A lone tryptophan shared this site with a cluster of arginines, and the acidic side chains between them made it a surface of mixed charge with aromatic patches. The site belonged to the ribonuclease VapC from Myxococcota, a member of the toxin family found in bacterial toxin–antitoxin pairs. Both the structures and the changes in binding described here were computed by a prediction model; none was measured.

Target sequence: MADVVLDANVLVGYLDASDSQHARARALIERLEADGHESVLLDVLVAEAVSVLCRRARERKASPPDLAGVLSRVRRWHDEGEIEPALSDVPRFFGDILDVIESTSGALNFNDALIVILQRDAIIDDVASFDVAFDNVAGFRRIA

Starting binder: SIFEADLFAEKKADDFMKFLDEGGGEEEAKKMFEDILAEEDFSESDKKFIREMFDAFLKYKASQ

Predicted structure:
């Protein structure tokens, strides 16, 4: 079975129990596990998810995420060696990343564009993401 | 997988809150959790983590 990279929005939905996509993110990860897929955590996507949750913890008055619980889980992922490097690929693809952002008029952000390139070059396989903007990229495989 | 422990802990926290909402006792629910966890095939390190996350999930759910 193919490995499946978890996009930042899936990780945010999973980690924040008050996220409107929380139940959907849990079900998606459970389904991937039940089907024998390996869920892949990329450093840049985990970083993006944590940054979003930091912002929610600072700005939300109702139902802020449990940042301590989030960090406890992310720390365990790191300590267990589960977070795969992708940041080291950014320099060699920097121009291509900007081109993808430009070609989508910013519908795909920096990490989205990186994911497109990594899948194009077969560095990663499938990607689980709630972002339908990926569907405008010919040949890109998105699981939701 | 790394997600099994997290998912287990949250599911049990949901079950615990539901049990309490239906009039169940807190001490009984904690014993039920420990009995269920004792039967699971998690490592002792994972069981320790599950207990920590179970408590964190319960505190969060109670604050909502």
């Amino acid at each position: 079975m193919a490995d499946v990279v978890l996009d930042a929005n899936v990780l945010v939905g999973y980690l924040d129990a008050s996220d409107s996509q929380h139940a959907r993110a849990r079900a998606l990860i459970e389904r991937l596990e039940a089907d024998g897929h390996e869920s892949v955590l990329l450093d840049v996507l985990v970083a993006e998810a944590v940054s979003v949750l930091c912002r929610r913890a600072r700005e939300r008055k109702a139902s802020p995420p449990d940042l301590a619980g989030v960090l406890s889980r992310v720390r365990r992922w790191h300590d267990e060696g589960e977070i795969e490097p992708a940041l080291s690929d950014v320099p060699r693809f920097f121009g291509d990343i900007l081109d993808v952002i430009e070609s989508t008029s910013g519908a795909l952000n920096f990490n989205d564009a990186l994911i497109v390139i990594l899948q194009r070059d077969a560095i990663i396989d499938d990607v689980a993401s709630f972002d339908v903007a990926f569907d405008n990229v010919a040949g890109f495989r998105r699981i939701a | 997988s790394i997600f099994e422990a997290d998912l287990f802990a949250e599911k049990k926290a949901d079950d615990f809150m539901k049990f309490l909402d239906e009039g169940g006792g807190e001490e009984e629910a904690k014993k039920m959790f420990e009995d269920i966890l004792a039967e699971e095939d998690f490592s002792e390190s994972d069981k320790k983590f599950i207990r920590e996350m179970f408590d964190a999930f319960l505190k969060y759910k109670a604050s909502q």

The tryptophan was the target's Trp77, with Arg73 and Arg76 beside it in sequence and Arg26 on another helix. The starting binder, a small helical protein, met this surface mainly with its helices 1 and 3. It was the first parent; each mutant below was compared with the parent of its moment.

In the presence of p.Asp21Asn, binding to the target appeared essentially unaffected in the prediction. Binder residue 21 sat in helix 1 and had no steady contact with the target, either as aspartate or as asparagine. The substitution removed a negative charge, probably too far from the target to matter much. Small shifts in the packing of the binder's Ile2 and Phe3 came without a clear change in rank. The parent was kept.

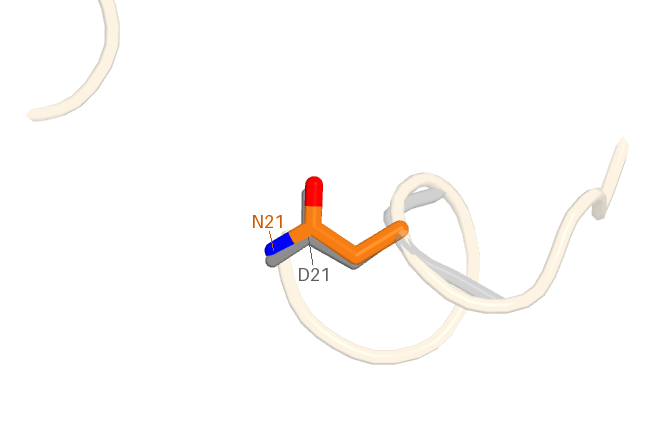
Close-up of p.Asp21Asn, with the old side chain in gray and the new one in orange; target residues would be blue, but none is close enough to be drawn. Throughout, dashed lines are the polar contacts of just the one model drawn; the discussion ignores those that don't recur across predictions.

Predicted affinity annotation (p.Ile2Tyr + p.Asp14Gly): a large decline from the parent. Both residues lay in the binder's helix 1. Ile2 had packed against the target's Trp77, Arg76, Glu80 and Glu82, while Asp14 had formed a salt bridge with the target's Arg26. The model could not place the mutant reliably, so its new contacts could not be read. Glycine has no side chain to hold that salt bridge, a likely cost, but the pair left the two effects unseparated. The parent stood.

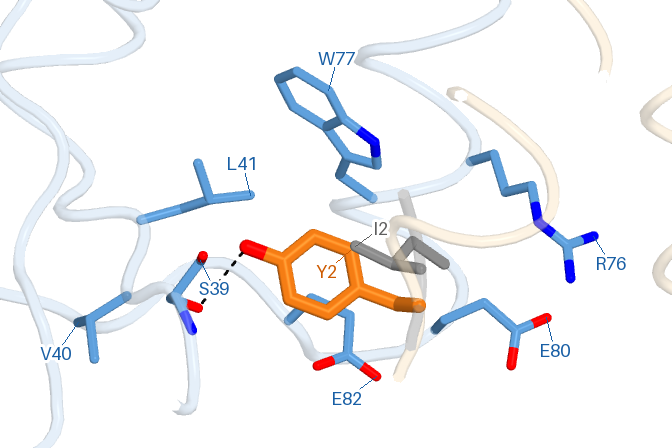
Close-up of p.Ile2Tyr, with the target's Ser39, Val40, Leu41, Arg76, Trp77, Glu80 and Glu82 drawn.

With p.Asp6Gln installed, the mutant was expected to prove a far inferior binder. Asp6, in the binder's helix 1, had hydrogen-bonded to the target's Tyr14 and lain against its Arg73. Glutamine is polar but neutral, so the likeliest loss was a negative charge beside that arginine. No trustworthy placement came back to show what glutamine did instead. The parent did not change.

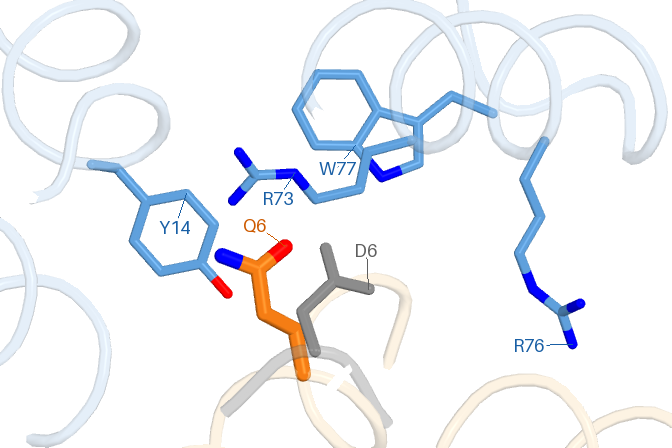
Close-up of p.Asp6Gln, with the target's Tyr14, Arg73, Arg76 and Trp77 drawn.

In the presence of p.Asp6Met + p.Ala56His, binding to the target appeared greatly diminished in the prediction. The first substitution returned to the aspartate that had faced the target's Tyr14 and Arg73; methionine, too, lacks its charge. The second put a bulkier ring in helix 3, where the binder's Ala56 had only grazed the target's Asp66. The predicted complex was again too uncertain to read, and the share of each change stayed unknown. The same parent went forward.

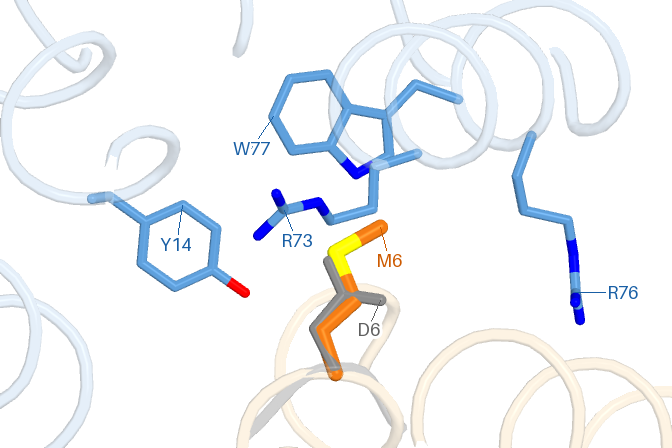
Close-up of p.Asp6Met, with the target's Tyr14, Arg73, Arg76 and Trp77 drawn.

Predicted affinity annotation (p.Glu10Asp): a large decline from the parent. Glu10, in the binder's helix 1, had hydrogen-bonded to the target's His22 and formed a salt bridge with its Arg26. Aspartate keeps the charge on a shorter side chain, so reach may have been the problem. That remained a guess, because the model settled on no dependable arrangement. Glutamate stayed in the parent.

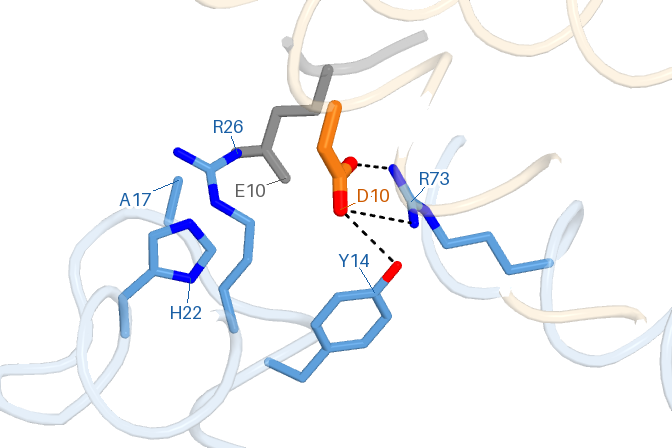
Close-up of p.Glu10Asp, with the target's Tyr14, Ala17, His22, Arg26 and Arg73 drawn.

With p.Leu7Glu + p.Tyr60Val installed, the mutant was expected to prove a far inferior binder. In helix 1, the binder's Leu7 had packed against the target's Tyr14, Arg26 and Glu30. In helix 3, its Tyr60 had packed on the target's Ala17 and Asp66 and hydrogen-bonded to Ser18 and to the backbone of Pro64. Glutamate brought an acid near an acid, and valine gave up both the ring and the hydroxyl. Either could have hurt; the pair did not say which, and the mutant's pose was unreliable. The parent was retained.

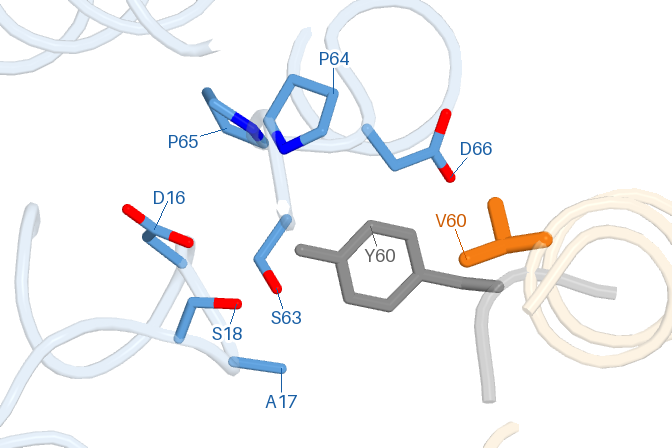
Close-up of p.Tyr60Val, with the target's Asp16, Ala17, Ser18, Ser63, Pro64, Pro65 and Asp66 drawn.

In the presence of p.Leu7Glu + p.Met53Ile, binding to the target appeared greatly diminished in the prediction. The glutamate at position 7 was the same as before, now joined by a change in helix 3, where the binder's Met53 had packed on the target's Arg73. Isoleucine is also hydrophobic, so the acid near the target's Glu30 was the more suspect partner, though not a proven one. Once more there was no dependable pose. The parent remained.

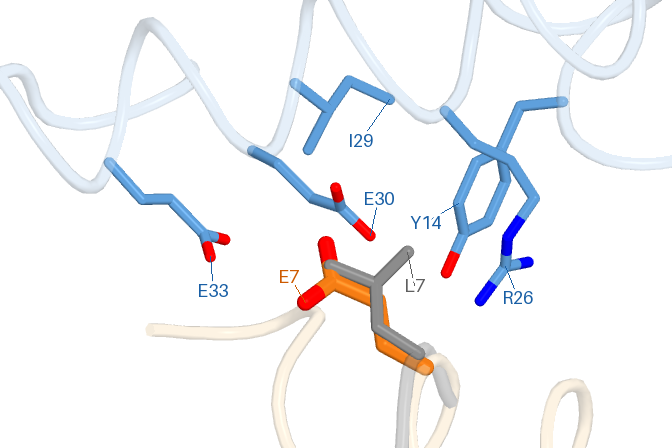
Close-up of p.Leu7Glu, with the target's Tyr14, Arg26, Ile29, Glu30 and Glu33 drawn.

Predicted affinity annotation (p.Phe3Met): a plain decline from the parent. Phe3 sat near the start of the binder's helix 1, against the target's Leu6, Tyr14, Ile29, Ser39, Leu41 and Trp77. Methionine packed against all of the same residues, so the list of contacts did not explain the drop. The loss of an aromatic ring in an apolar pocket was a plausible reason. Elsewhere, the binder's Asp6 gained a salt bridge with the target's Arg73, without rescuing the mutant's rank. Phenylalanine stayed.

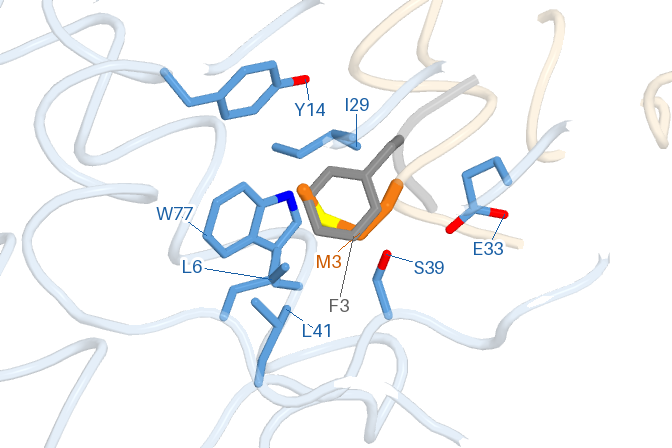
Close-up of p.Phe3Met, with the target's Leu6, Tyr14, Ile29, Glu33, Ser39, Leu41 and Trp77 drawn.

With p.Glu10Thr installed, the mutant was expected to prove a far superior binder. This was the helix 1 position where glutamate had engaged the target's His22 and Arg26. Threonine gave up that salt bridge, hydrogen-bonded instead to the target's Tyr14 and Arg73, and packed on Tyr14 and Arg26. A small, neutral, polar side chain probably suited this spot better than an acid. The binder's Asp6 also gained a salt bridge with Arg73 and a hydrogen bond to Trp77. The mutant became the new parent, carrying Thr10 forward.

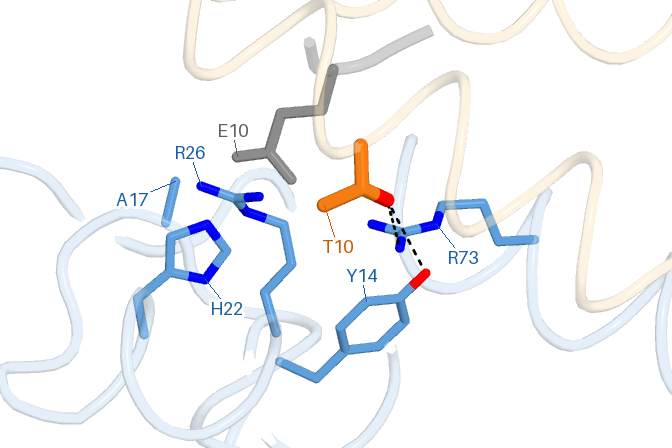
Close-up of p.Glu10Thr, with the target's Tyr14, Ala17, His22, Arg26 and Arg73 drawn.

In the presence of p.Phe49Tyr, binding to the target appeared plainly diminished in the prediction. Phe49, in the binder's helix 3, had packed on the target's Arg73 and Arg76; tyrosine kept only the contact with Arg76. The rings are alike, so the added polar hydroxyl was the likely source of the trouble. The Thr10 parent was kept with its phenylalanine.

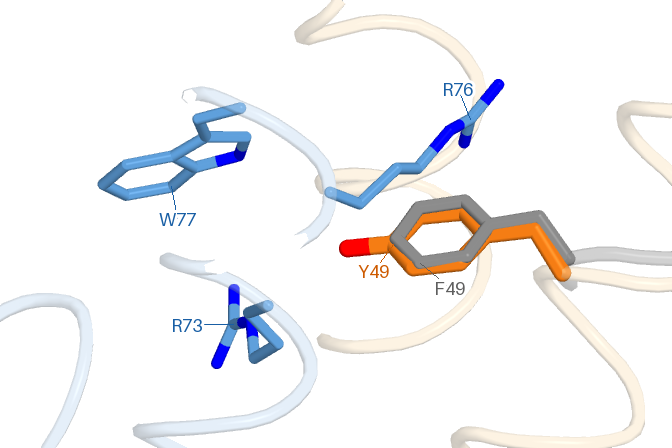
Close-up of p.Phe49Tyr, with the target's Arg73, Arg76 and Trp77 drawn.

Predicted affinity annotation (p.Met53Val + p.Tyr60Trp): a plain improvement over the parent. Both substitutions fell in the binder's helix 3. Val53 still packed on the target's Arg73, as methionine had. Trp60 kept the side-chain hydrogen bond to the backbone of the target's Pro64 and the packing on Asp66, and added packing on Pro65. The larger aromatic surface may have helped beside the prolines, but the two changes were never tested apart. Elsewhere, the binder's Glu52 gained a hydrogen bond to the target's Ser72. Val53 and Trp60 joined Thr10 in the new parent.

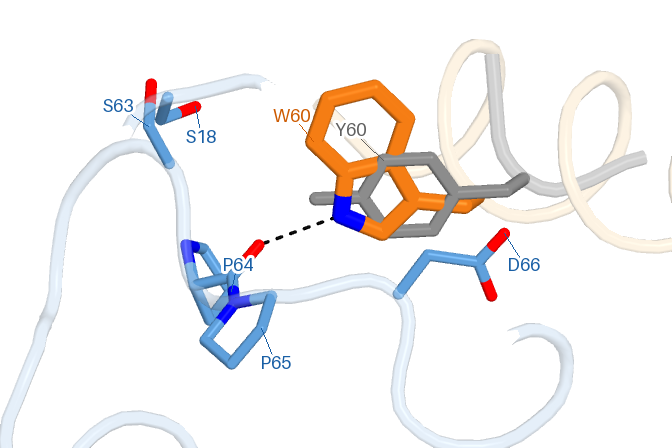
Close-up of p.Tyr60Trp, with the target's Ser18, Ser63, Pro64, Pro65 and Asp66 drawn.

With p.Met17Val installed, the mutant was expected to prove a plainly inferior binder. Met17, in the binder's helix 1, had made only marginal contact with the target's Ala17, and the shorter valine made none that lasted. So slight a contact hardly explained the result. In helix 3, the binder's Ser45 lost its backbone hydrogen bond to the target's Arg76, and Glu52 lost its contacts with Ser72; how a change at position 17 led there was unclear. The parent held.

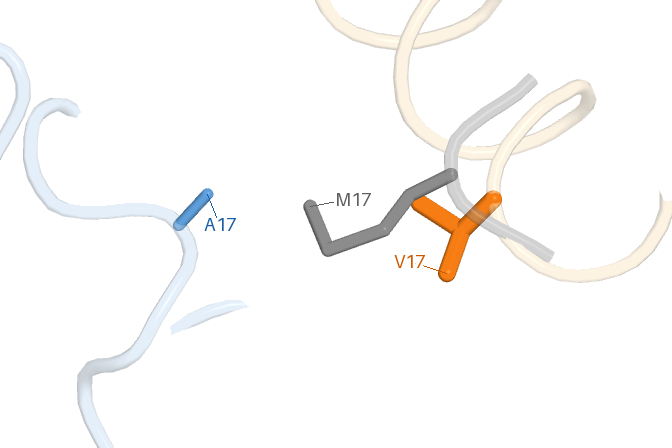
Close-up of p.Met17Val, with the target's Ala17 drawn.

In the presence of p.Asp46Thr + p.Trp60Tyr, binding to the target appeared greatly diminished in the prediction. In helix 3, the binder's Asp46 had formed a salt bridge with the target's Arg76; threonine, which has no charge, made no steady contact. Tyr60 kept the same partners as Trp60: the target's Pro64 backbone, Pro65 and Asp66. The lost salt bridge was therefore the more visible change, although the pair did not isolate it. Asp46 and Trp60 both stayed in the parent.

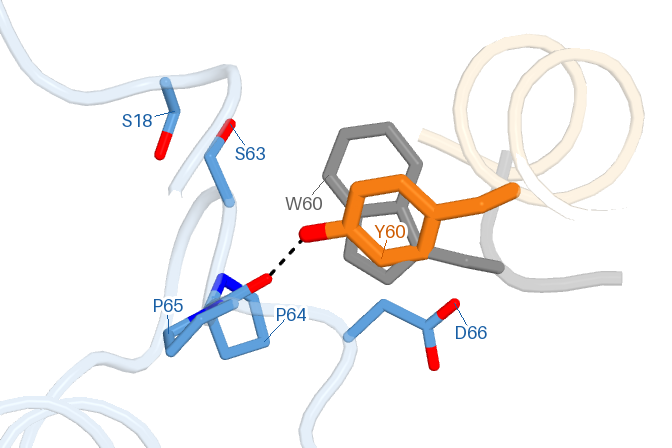
Close-up of p.Trp60Tyr, with the target's Ser18, Ser63, Pro64, Pro65 and Asp66 drawn.

Predicted affinity annotation (p.Ile2Pro + p.Thr10Leu): a large decline from the parent. Both lay in the binder's helix 1. Pro2 packed on the target's Leu41 and Glu82, but no longer on Arg76, Trp77 or Glu80. Leu10 still packed on the target's Tyr14 and Arg26, yet lost the hydrogen bonds that threonine had made to Tyr14 and Arg73. Leucine's side chain cannot form such bonds, a likely part of the cost; proline's share was unresolved. The parent was unchanged.

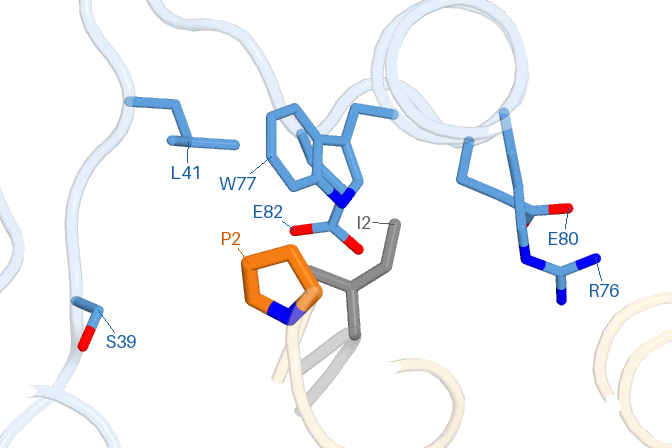
Close-up of p.Ile2Pro, with the target's Ser39, Leu41, Arg76, Trp77, Glu80 and Glu82 drawn.

With p.Thr10Leu installed, the mutant was expected to prove a far inferior binder. Here the leucine stood alone, so a large predicted loss did not need the proline. Leu10 packed on the target's Tyr14, Arg26 and Arg73 but hydrogen-bonded to none of them. The binder's Asp6 also lost its hydrogen bond to Trp77. Greasy contact apparently did not replace polar contact here, and the parent kept Thr10.

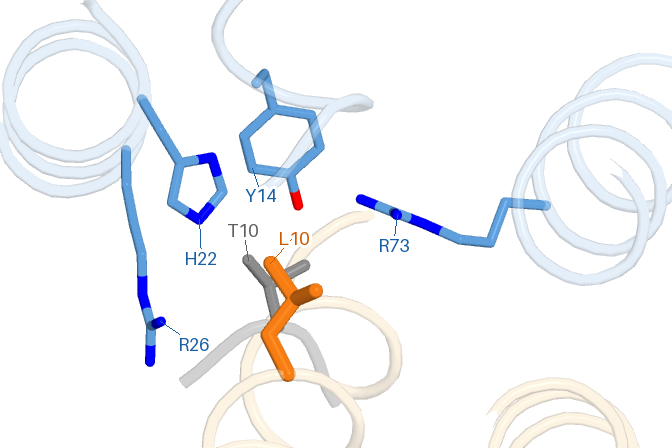
Close-up of p.Thr10Leu, with the target's Tyr14, His22, Arg26 and Arg73 drawn.

In the presence of p.Phe49Tyr, binding to the target appeared plainly diminished in the prediction. This repeated the earlier helix 3 substitution, now beside Val53 and Trp60. Again the tyrosine packed on the target's Arg76 and not on Arg73, consistent with a poorly suited hydroxyl. The binder's Glu52 also lost its hydrogen bond to the target's Ser72. Phe49 remained in the parent.

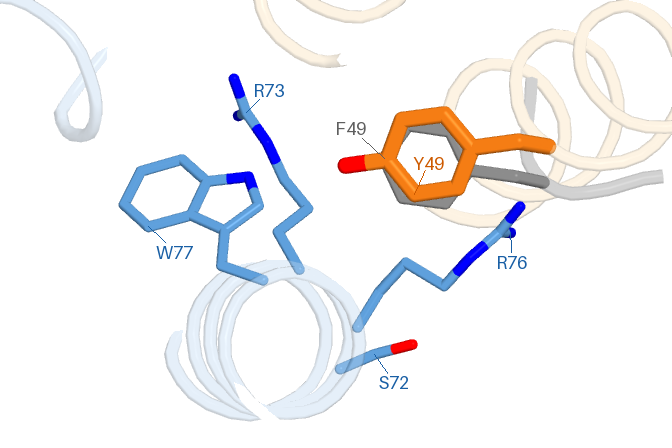
Close-up of p.Phe49Tyr in the later parent, with the target's Ser72, Arg73, Arg76 and Trp77 drawn.

Predicted affinity annotation (p.Leu7Lys): a large decline from the parent. In helix 1, the binder's Leu7 had packed on the target's Tyr14, Ile29, Glu30 and Glu33. Lysine formed a salt bridge with Glu33 but lost that packing, along with the backbone hydrogen bond to Tyr14. One new charge pair probably could not repay the lost apolar contact. The parent, with Leu7, stood at the end.

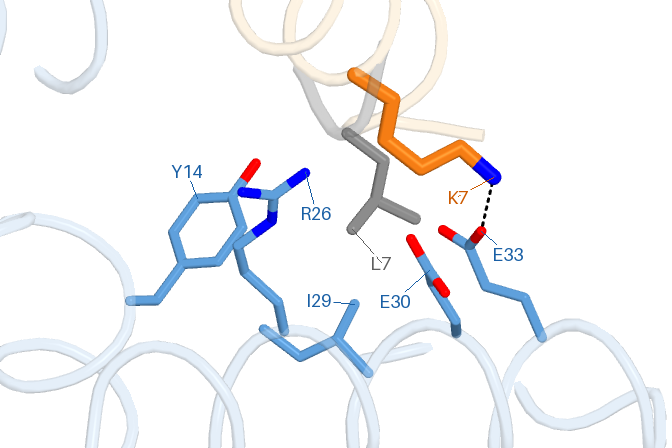
Close-up of p.Leu7Lys, with the target's Tyr14, Arg26, Ile29, Glu30 and Glu33 drawn.

The best design overall was thus the starting binder with p.Glu10Thr + p.Met53Val + p.Tyr60Trp, predicted to bind far better than the start.

Final binder: SIFEADLFATKKADDFMKFLDEGGGEEEAKKMFEDILAEEDFSESDKKFIREVFDAFLKWKASQ

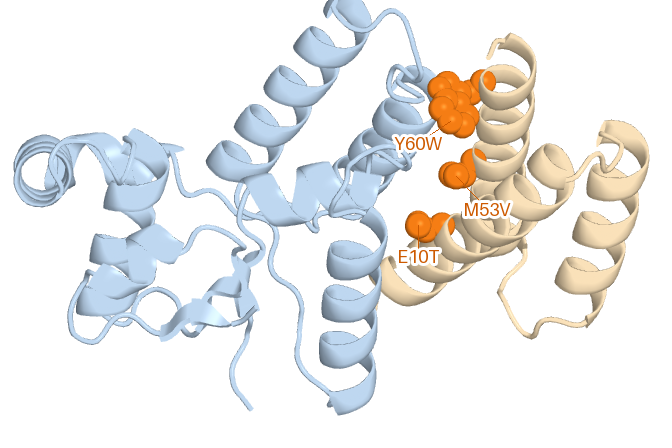
The whole final complex, with the target in pale blue, the binder in pale orange, and the side chains that differ from the start as orange spheres.

For this target, the predictions favored a binder whose helix 1 mixed apolar and polar side chains in set places. Position 3 favored phenylalanine over methionine in the pocket that includes the target's Leu6, Ile29 and Leu41. Position 7 favored leucine: lysine alone was predicted to be far worse, and glutamate fared badly in both of its pairings. Position 6 favored aspartate, facing the target's Tyr14, Arg73 and Trp77; neutral glutamine failed alone in the model, and methionine failed in a pair. Position 10 favored threonine, small and able to hydrogen-bond, over glutamate, aspartate and leucine.

On helix 3, position 49 favored a plain phenylalanine against the target's Arg73 and Arg76, and tyrosine was predicted to be worse in both parents. Valine at 53 and tryptophan at 60 were favored together, their separate shares unknown. An acid at 46 for Arg76, an acid at 14 for Arg26, and isoleucine at 2 beside Trp77 all looked worth keeping, but they were tested only in pairs. Methionine at 17 was favored for reasons the contacts did not show, while position 21 seemed tolerant of the one change tried.

What the predictions advised against was charge in place of leucine at position 7, loss of the acid near the target's Arg73, and trading threonine's hydrogen bonds at position 10 for grease.